Q: The target is a type II toxin-antitoxin system RelE/ParE family toxin from Pseudomonadota.

Target sequence: MAISFRDPWLEEFYYSGARQRQIPIGVENTLRRKLQIVDASADEADLIEAPSNGFQWLDSELAGFCTIRVNRVYRLVFRMKDGQKTDLFFEEHRIRER

Starting minibinder sequence: DELVEEIRKLQAESKRITDAGFARAEEITGVPTDNGDNNEGFTPEDRKQLRKNLARQKELSEEYIRENQ

A: All structures and binding changes here are computed predictions, not measurements.

Q: The binder's Phe22, in helix 1, rests against the target's Ser52 and Arg69. Is this binder predicted to be improved by F22Q?

A: It appears so, and this variant becomes the parent sequence. Gln22 keeps only the Arg69 contact. The binder's Ile7 and Gln11 now engage the target's Asp59, although binder Lys58 loses its salt bridge to target Glu44. A polar side chain may suit the serine and arginine better than an aromatic ring does.

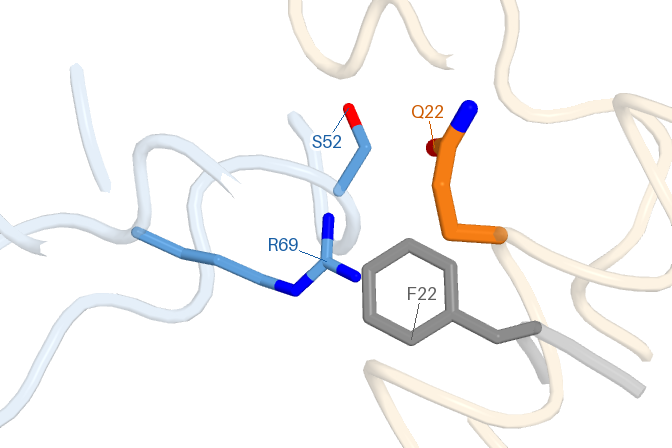
F22Q beside target Ser52 and Arg69, with the old side chain in gray, the new one in orange and target residues in blue. Dashes in these pictures mark polar contacts in a single prediction; the text counts only contacts that most of the models share.

Q: Val4, early in helix 1, only grazes the target's Asp59 and Ser60. Does V4A impair predicted binding?

A: Yes, modelled binding is impaired. Ala4 has no lasting target contact, and the binder's Arg8 loses its bonds to Asp59 and Ser60. Valine may help position that arginine, one helical turn away.

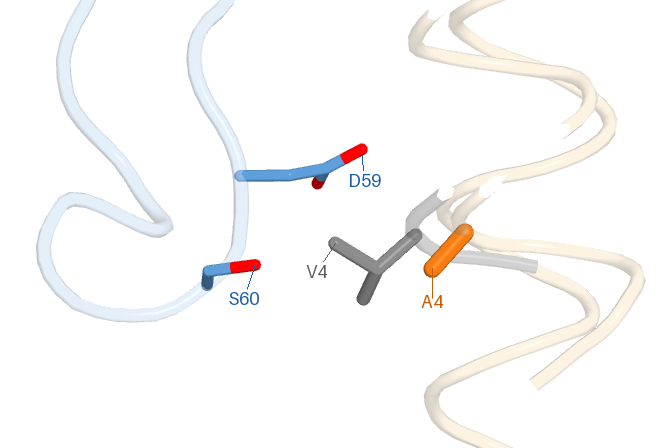
V4A near target Asp59 and Ser60.

Q: Also in helix 1, Arg8 forms a salt bridge with target Asp59 and a hydrogen bond to Ser60, while binder Thr18 lies against target Ser52. Is binding preserved, improved or reduced following R8M+T18I?

A: Reduced, in the prediction. Met8 merely brushes Asp59, and Ile18 meets the target's Gly54 and Arg69. Losing the charge pair is a plausible cause, but the effects of the two mutations cannot be separated.

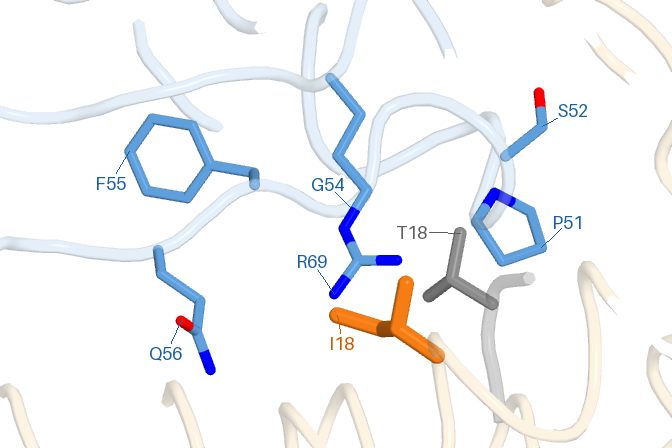
T18I with target Ser52, Gly54, Arg69 and their neighbors.

Q: Tyr64, in helix 2, lightly touches the target's Ser60 and Ala63. How would binding shift if the binder took on Y64F?

A: It is not expected to shift, and the parent sequence keeps tyrosine. Phe64 settles against Ser60, which suggests that the hydroxyl adds little here.

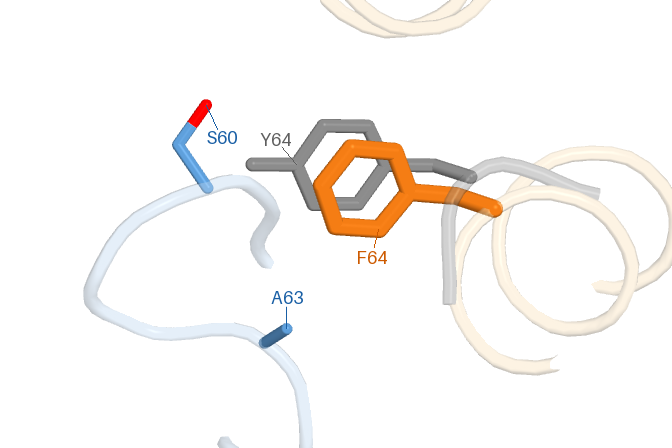
Y64F beside target Ser60 and Ala63.

Q: In helix 1, Ala12 has no steady partner and Thr18 contacts target Ser52. I'm worried A12L+T18L might wreck binding. Should I be?

A: Binding is predicted to worsen, yes. Leu12 finds no partner either, and Leu18 lies against the target's Gly54 and Arg69. The binder's Arg8 loses its bonds to target Asp59 and Ser60, so the added bulk may shift the helix, though neither mutation can be blamed alone.

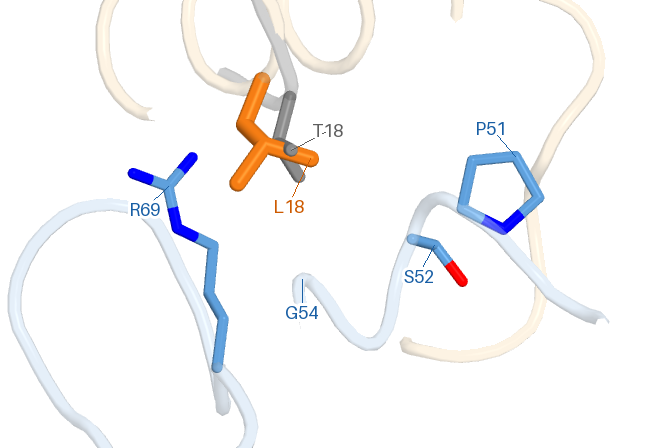
T18L with target Pro51, Ser52, Gly54 and Arg69.

Q: Phe42, in the binder's loop, covers the target's Pro51 and Ser52. Claim: the F42I variant is a better predicted binder than the parent sequence. Agree or disagree?

A: Disagree; it is predicted to bind far worse. No reliable bound arrangement emerges, so its contacts are unknown. Aromatic rings stack well on proline, and a branched isoleucine probably cannot reproduce that fit.

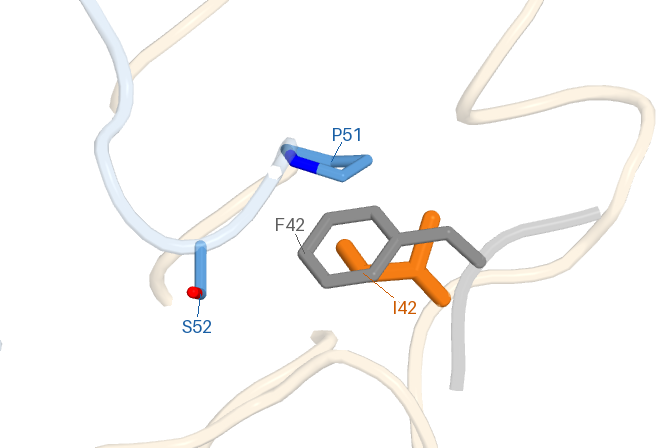
F42I with target Pro51 and Ser52.

Q: The binder's Asn35, in the loop, has no consistent target contact, and its Arg47, in helix 2, leans on target Pro51. Is this binder improved by N35Y+R47F?

A: It appears not; predicted binding worsens greatly, and the binder cannot be placed on the target with confidence. Either new ring might disturb how the loop sits, but the pair does not reveal which.

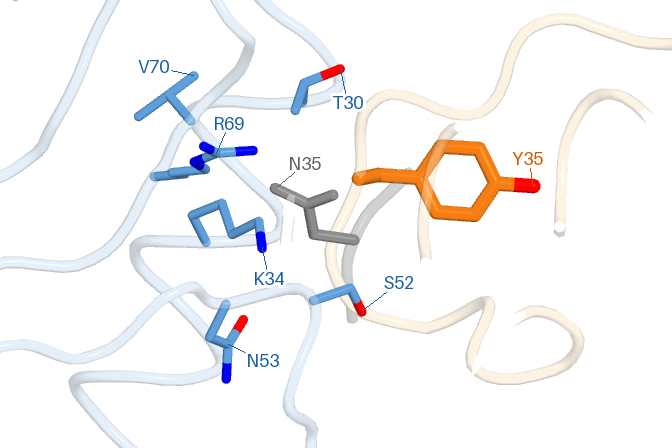
N35Y with nearby target residues, including Thr30, Lys34 and Arg69.

Q: Does R8F, which replaces the binder arginine bonded to target Asp59 and Ser60, impair binding?

A: Yes, computed binding is impaired. Phe8 lies against the target's Arg96 instead, and binder Gln11 loses its hydrogen bond to Asp59. The ring's new contact apparently does not repay the lost polar bonds.

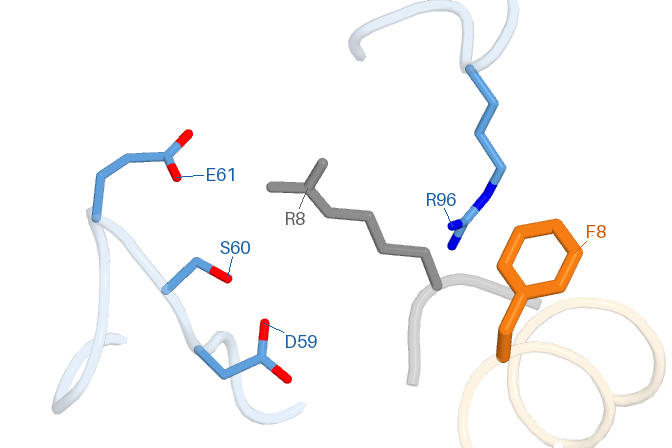
R8F with target Asp59, Ser60, Glu61 and Arg96.

Q: Arg51, in helix 2, makes no lasting contact with the target. Is binding preserved, improved or reduced following R51V?

A: Preserved, by prediction, so the parent sequence stays. Val51 makes no lasting contact either, which probably explains the tolerance. Elsewhere, binder Leu50 reaches target Pro51, while binder Ile7 and Gln11 lose contacts with target Asp59.

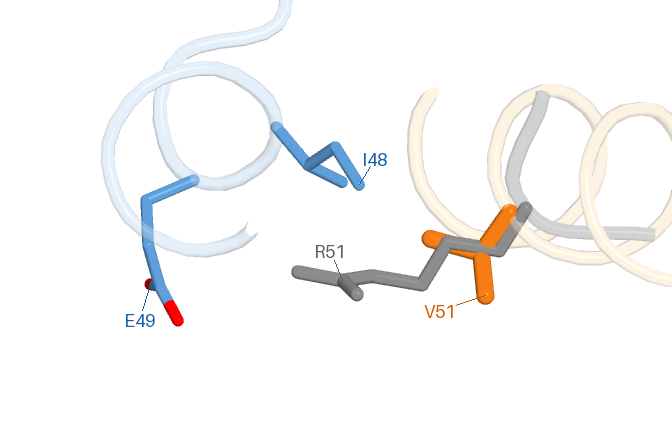
R51V near target Ile48 and Glu49.

Q: How would binding shift if the binder took on R8L, giving up the arginine that holds target Asp59 and Ser60?

A: It is predicted to weaken sharply. Leu8 touches the target's Arg98, and binder Lys15 comes close to the like-charged target Arg69. As with methionine and phenylalanine, the missing salt bridge is a likely cost, though the contacts do not clearly explain why leucine fares worst.

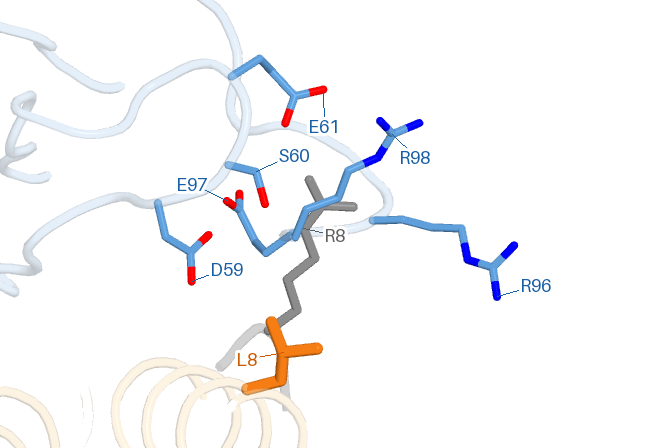
R8L with nearby target residues, including Asp59, Ser60 and Arg98.

Q: Asn39, in the binder's loop, nestles against target Ala50 and Pro51 and hydrogen-bonds to the backbone and side chain of Ser52. Should I worry that N39Y might wreck binding?

A: Yes, binding is predicted to be much worse, with no dependable model of the complex. Asparagine's small amide can both donate and accept hydrogen bonds, and tyrosine is probably too large to take its place.

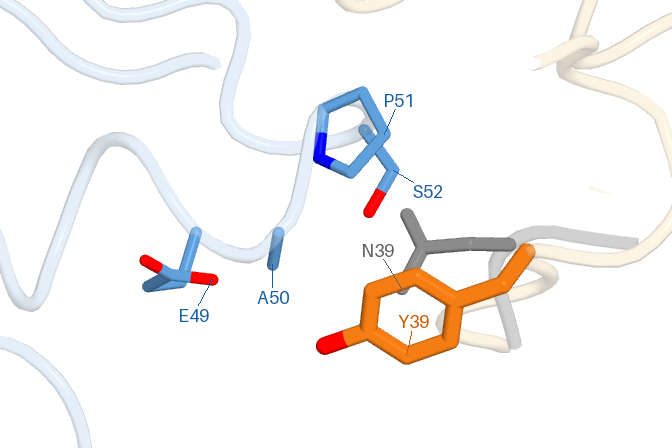
N39Y with target Glu49, Ala50, Pro51 and Ser52.

Q: The binder's Val4 sits at the fringe of target Asp59 and Ser60. Claim: the V4K variant is expected to bind better than the parent sequence. Agree or disagree?

A: Disagree; it is modelled to bind worse. Lys4 skims Ser60 without pairing with Asp59, and binder Arg8 loses its bonds to both. This echoes V4A, again suggesting that valine supports the arginine.

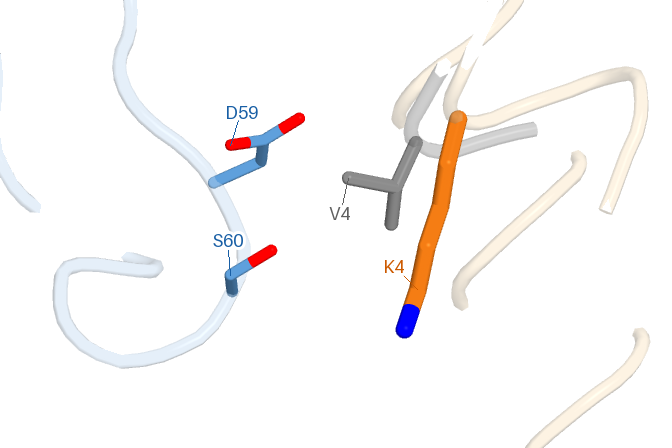
V4K near target Asp59 and Ser60.

Q: Ser61, in helix 2, just reaches the target's Leu58. Is this binder improved by S61A?

A: It appears so, by a large predicted margin, and the mutation joins the parent sequence. Ala61 still only grazes Leu58, while farther off, binder Gln22 gains hydrogen bonds to target Arg69 and the Ser52 backbone. Alanine favors helices and suits a leucine neighbor, so it may steady the binder; the local contact alone does not explain so large a gain.

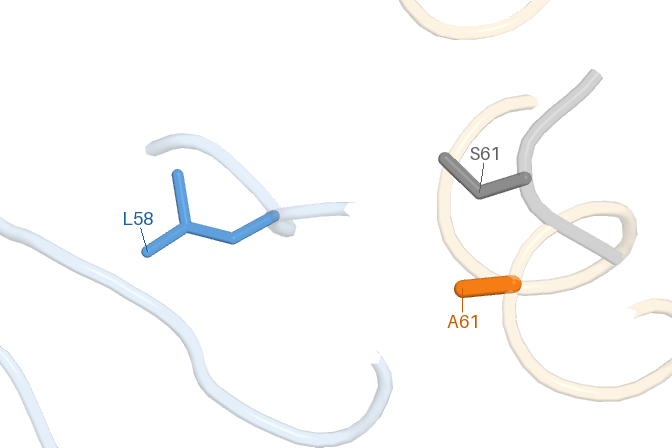
S61A beside target Leu58.

Q: The binder's Arg51 now brushes the target's Ile48. Does R51I impair binding?

A: Yes, predicted binding is impaired. Ile51 touches Ile48 just as lightly, and binder Ile7 and Gln11 lose contacts with target Asp59. R51V lost those too without a penalty in the earlier parent sequence, so the reason is unclear.

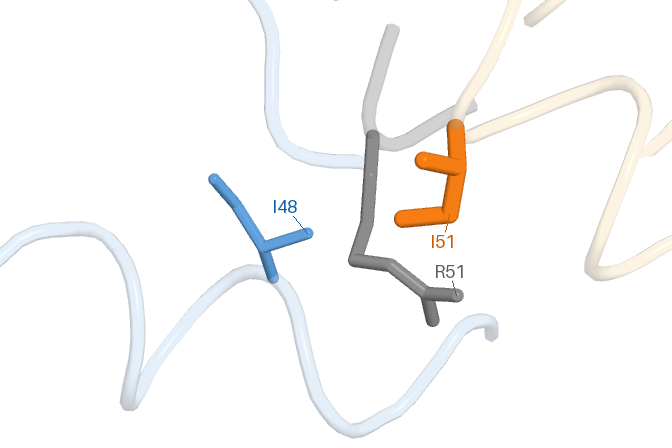
R51I beside target Ile48.

Q: Leu54, in helix 2, sits against the target's Ile48 and Phe55. Is binding preserved, improved or reduced following L54K?

A: Improved, in the model, making this the new parent sequence. Lys54 keeps that packing and adds hydrogen bonds to target Gln56 and the Phe55 backbone. Salt bridges also rearrange, with binder Arg51 now pairing with target Glu49. Lysine's carbon chain may stand in for leucine while its tip reaches polar partners.

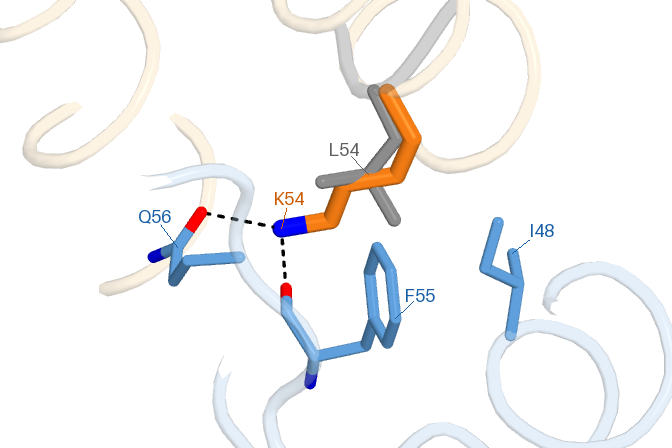
L54K with target Ile48, Phe55 and Gln56.

Q: Binder Lys54 has those contacts, and Asn35 in the loop now grazes target Arg33. How would binding shift with N35K+K54A?

A: It is predicted to strengthen, and both mutations enter the parent sequence. Lys35 still only grazes Arg33. Ala54 gives up the hydrogen bonds but stays against target Ile48 and Phe55, while the binder's Asp19 and Gln22 regain bonds to target Arg69 that were lost with L54K. Lysine's hydrogen bonds thus seem dispensable, and shedding leucine's branched bulk may be what helps at position 54. Neither mutation can take the credit alone.

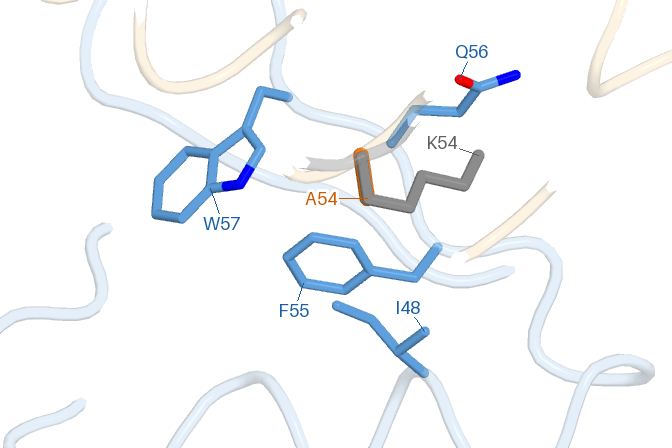
K54A with target Ile48, Phe55, Gln56 and Trp57.

Q: The binder's Phe42 still covers target Pro51 and Ser52. I'm worried F42H might wreck binding. Should I be?

A: Yes, it is predicted to worsen. His42 keeps Pro51 but loses Ser52, and binder Lys15 loses its hydrogen bond to the backbone of target Arg98. A smaller, more polar ring probably covers this patch less well.

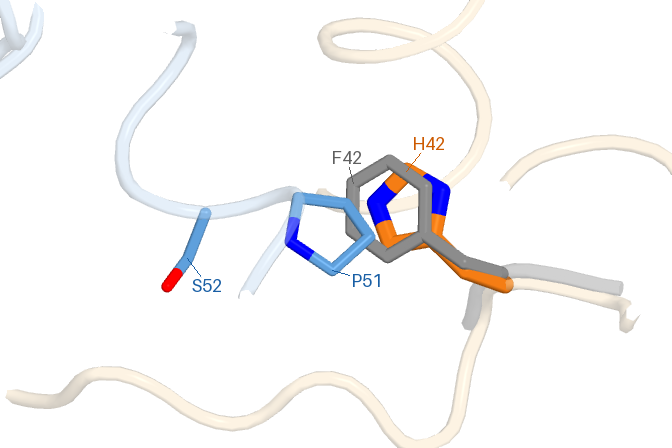
F42H with target Pro51 and Ser52.

Q: Claim: F42M, replacing that same ring over target Pro51 and Ser52, makes a better predicted binder than the parent sequence. Agree or disagree?

A: Disagree; its computed binding is worse. Met42 also retains only Pro51. Hydrophobic character alone seems insufficient without the broad, flat face.

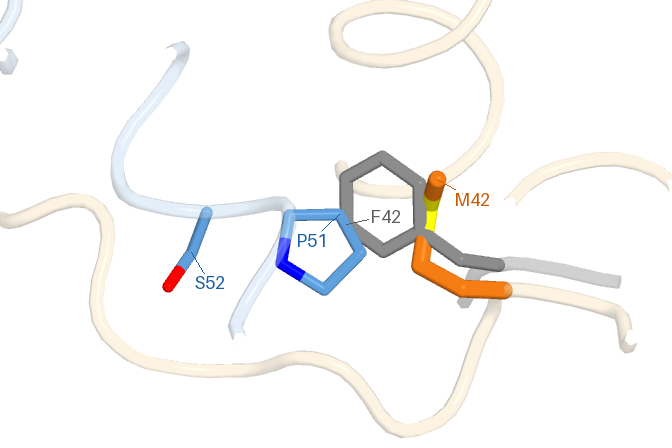
F42M with target Pro51 and Ser52.

Q: Is this binder improved by F42T, which puts threonine where phenylalanine meets target Pro51 and Ser52?

A: It appears not; predicted binding worsens. Thr42 touches only Pro51, and binder Gln22 loses its hydrogen bond to the Ser52 backbone. Threonine is probably too short to span the patch.

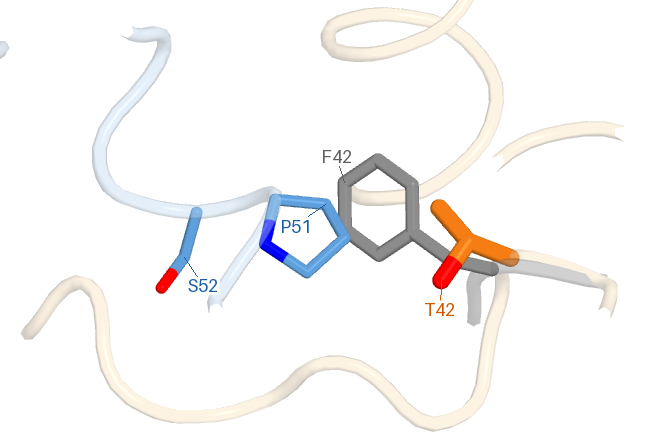
F42T with target Pro51 and Ser52.

Q: Which design comes out best overall?

A: It carries F22Q+N35K+L54A+S61A relative to the start and is predicted to bind far better, with a confidently modelled interface.

Final sequence: DELVEEIRKLQAESKRITDAGQARAEEITGVPTDKGDNNEGFTPEDRKQLRKNAARQKELAEEYIRENQ

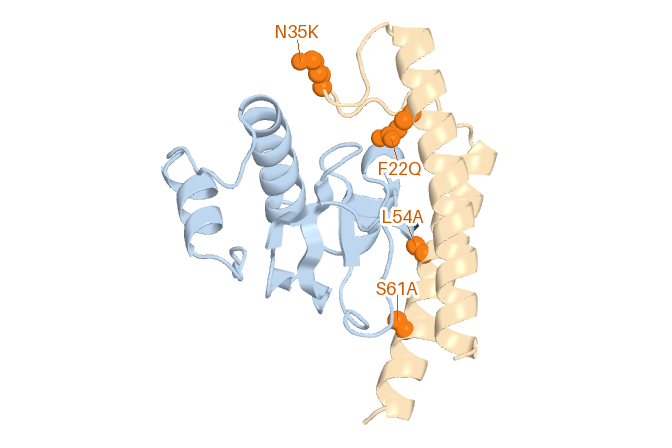
The whole final complex, with the target in pale blue, the binder in pale orange and the side chains that differ from the start as orange spheres.

Q: What does this target want from a binder?

A: The predictions favor a close fit around the target's Pro51 and Ser52, supplied by a small amide at binder position 39 and a phenylalanine ring at 42. They also favor arginine at binder position 8 for target Asp59 and Ser60, with valine nearby at 4, and glutamine at binder position 22 for target Ser52 and Arg69.

In helix 2, they favor alanine at 61 and, alongside Lys35 in the loop, alanine at 54 against target Ile48 and Phe55. The final model also pairs binder Asp19 with target Arg69, binder Asp37 with target Arg33 and Lys34, and binder Gln11 and Gln57 with the backbone of target Trp57, though no variant tests those positions.

The predictions argue against trading the binder's Arg8 for a hydrophobic residue, putting a bulky ring at 39, or replacing Phe42 or Val4. Larger hydrophobic residues at 18 and aromatics at 35 and 47 also look unfavorable, although they appear only in paired mutations.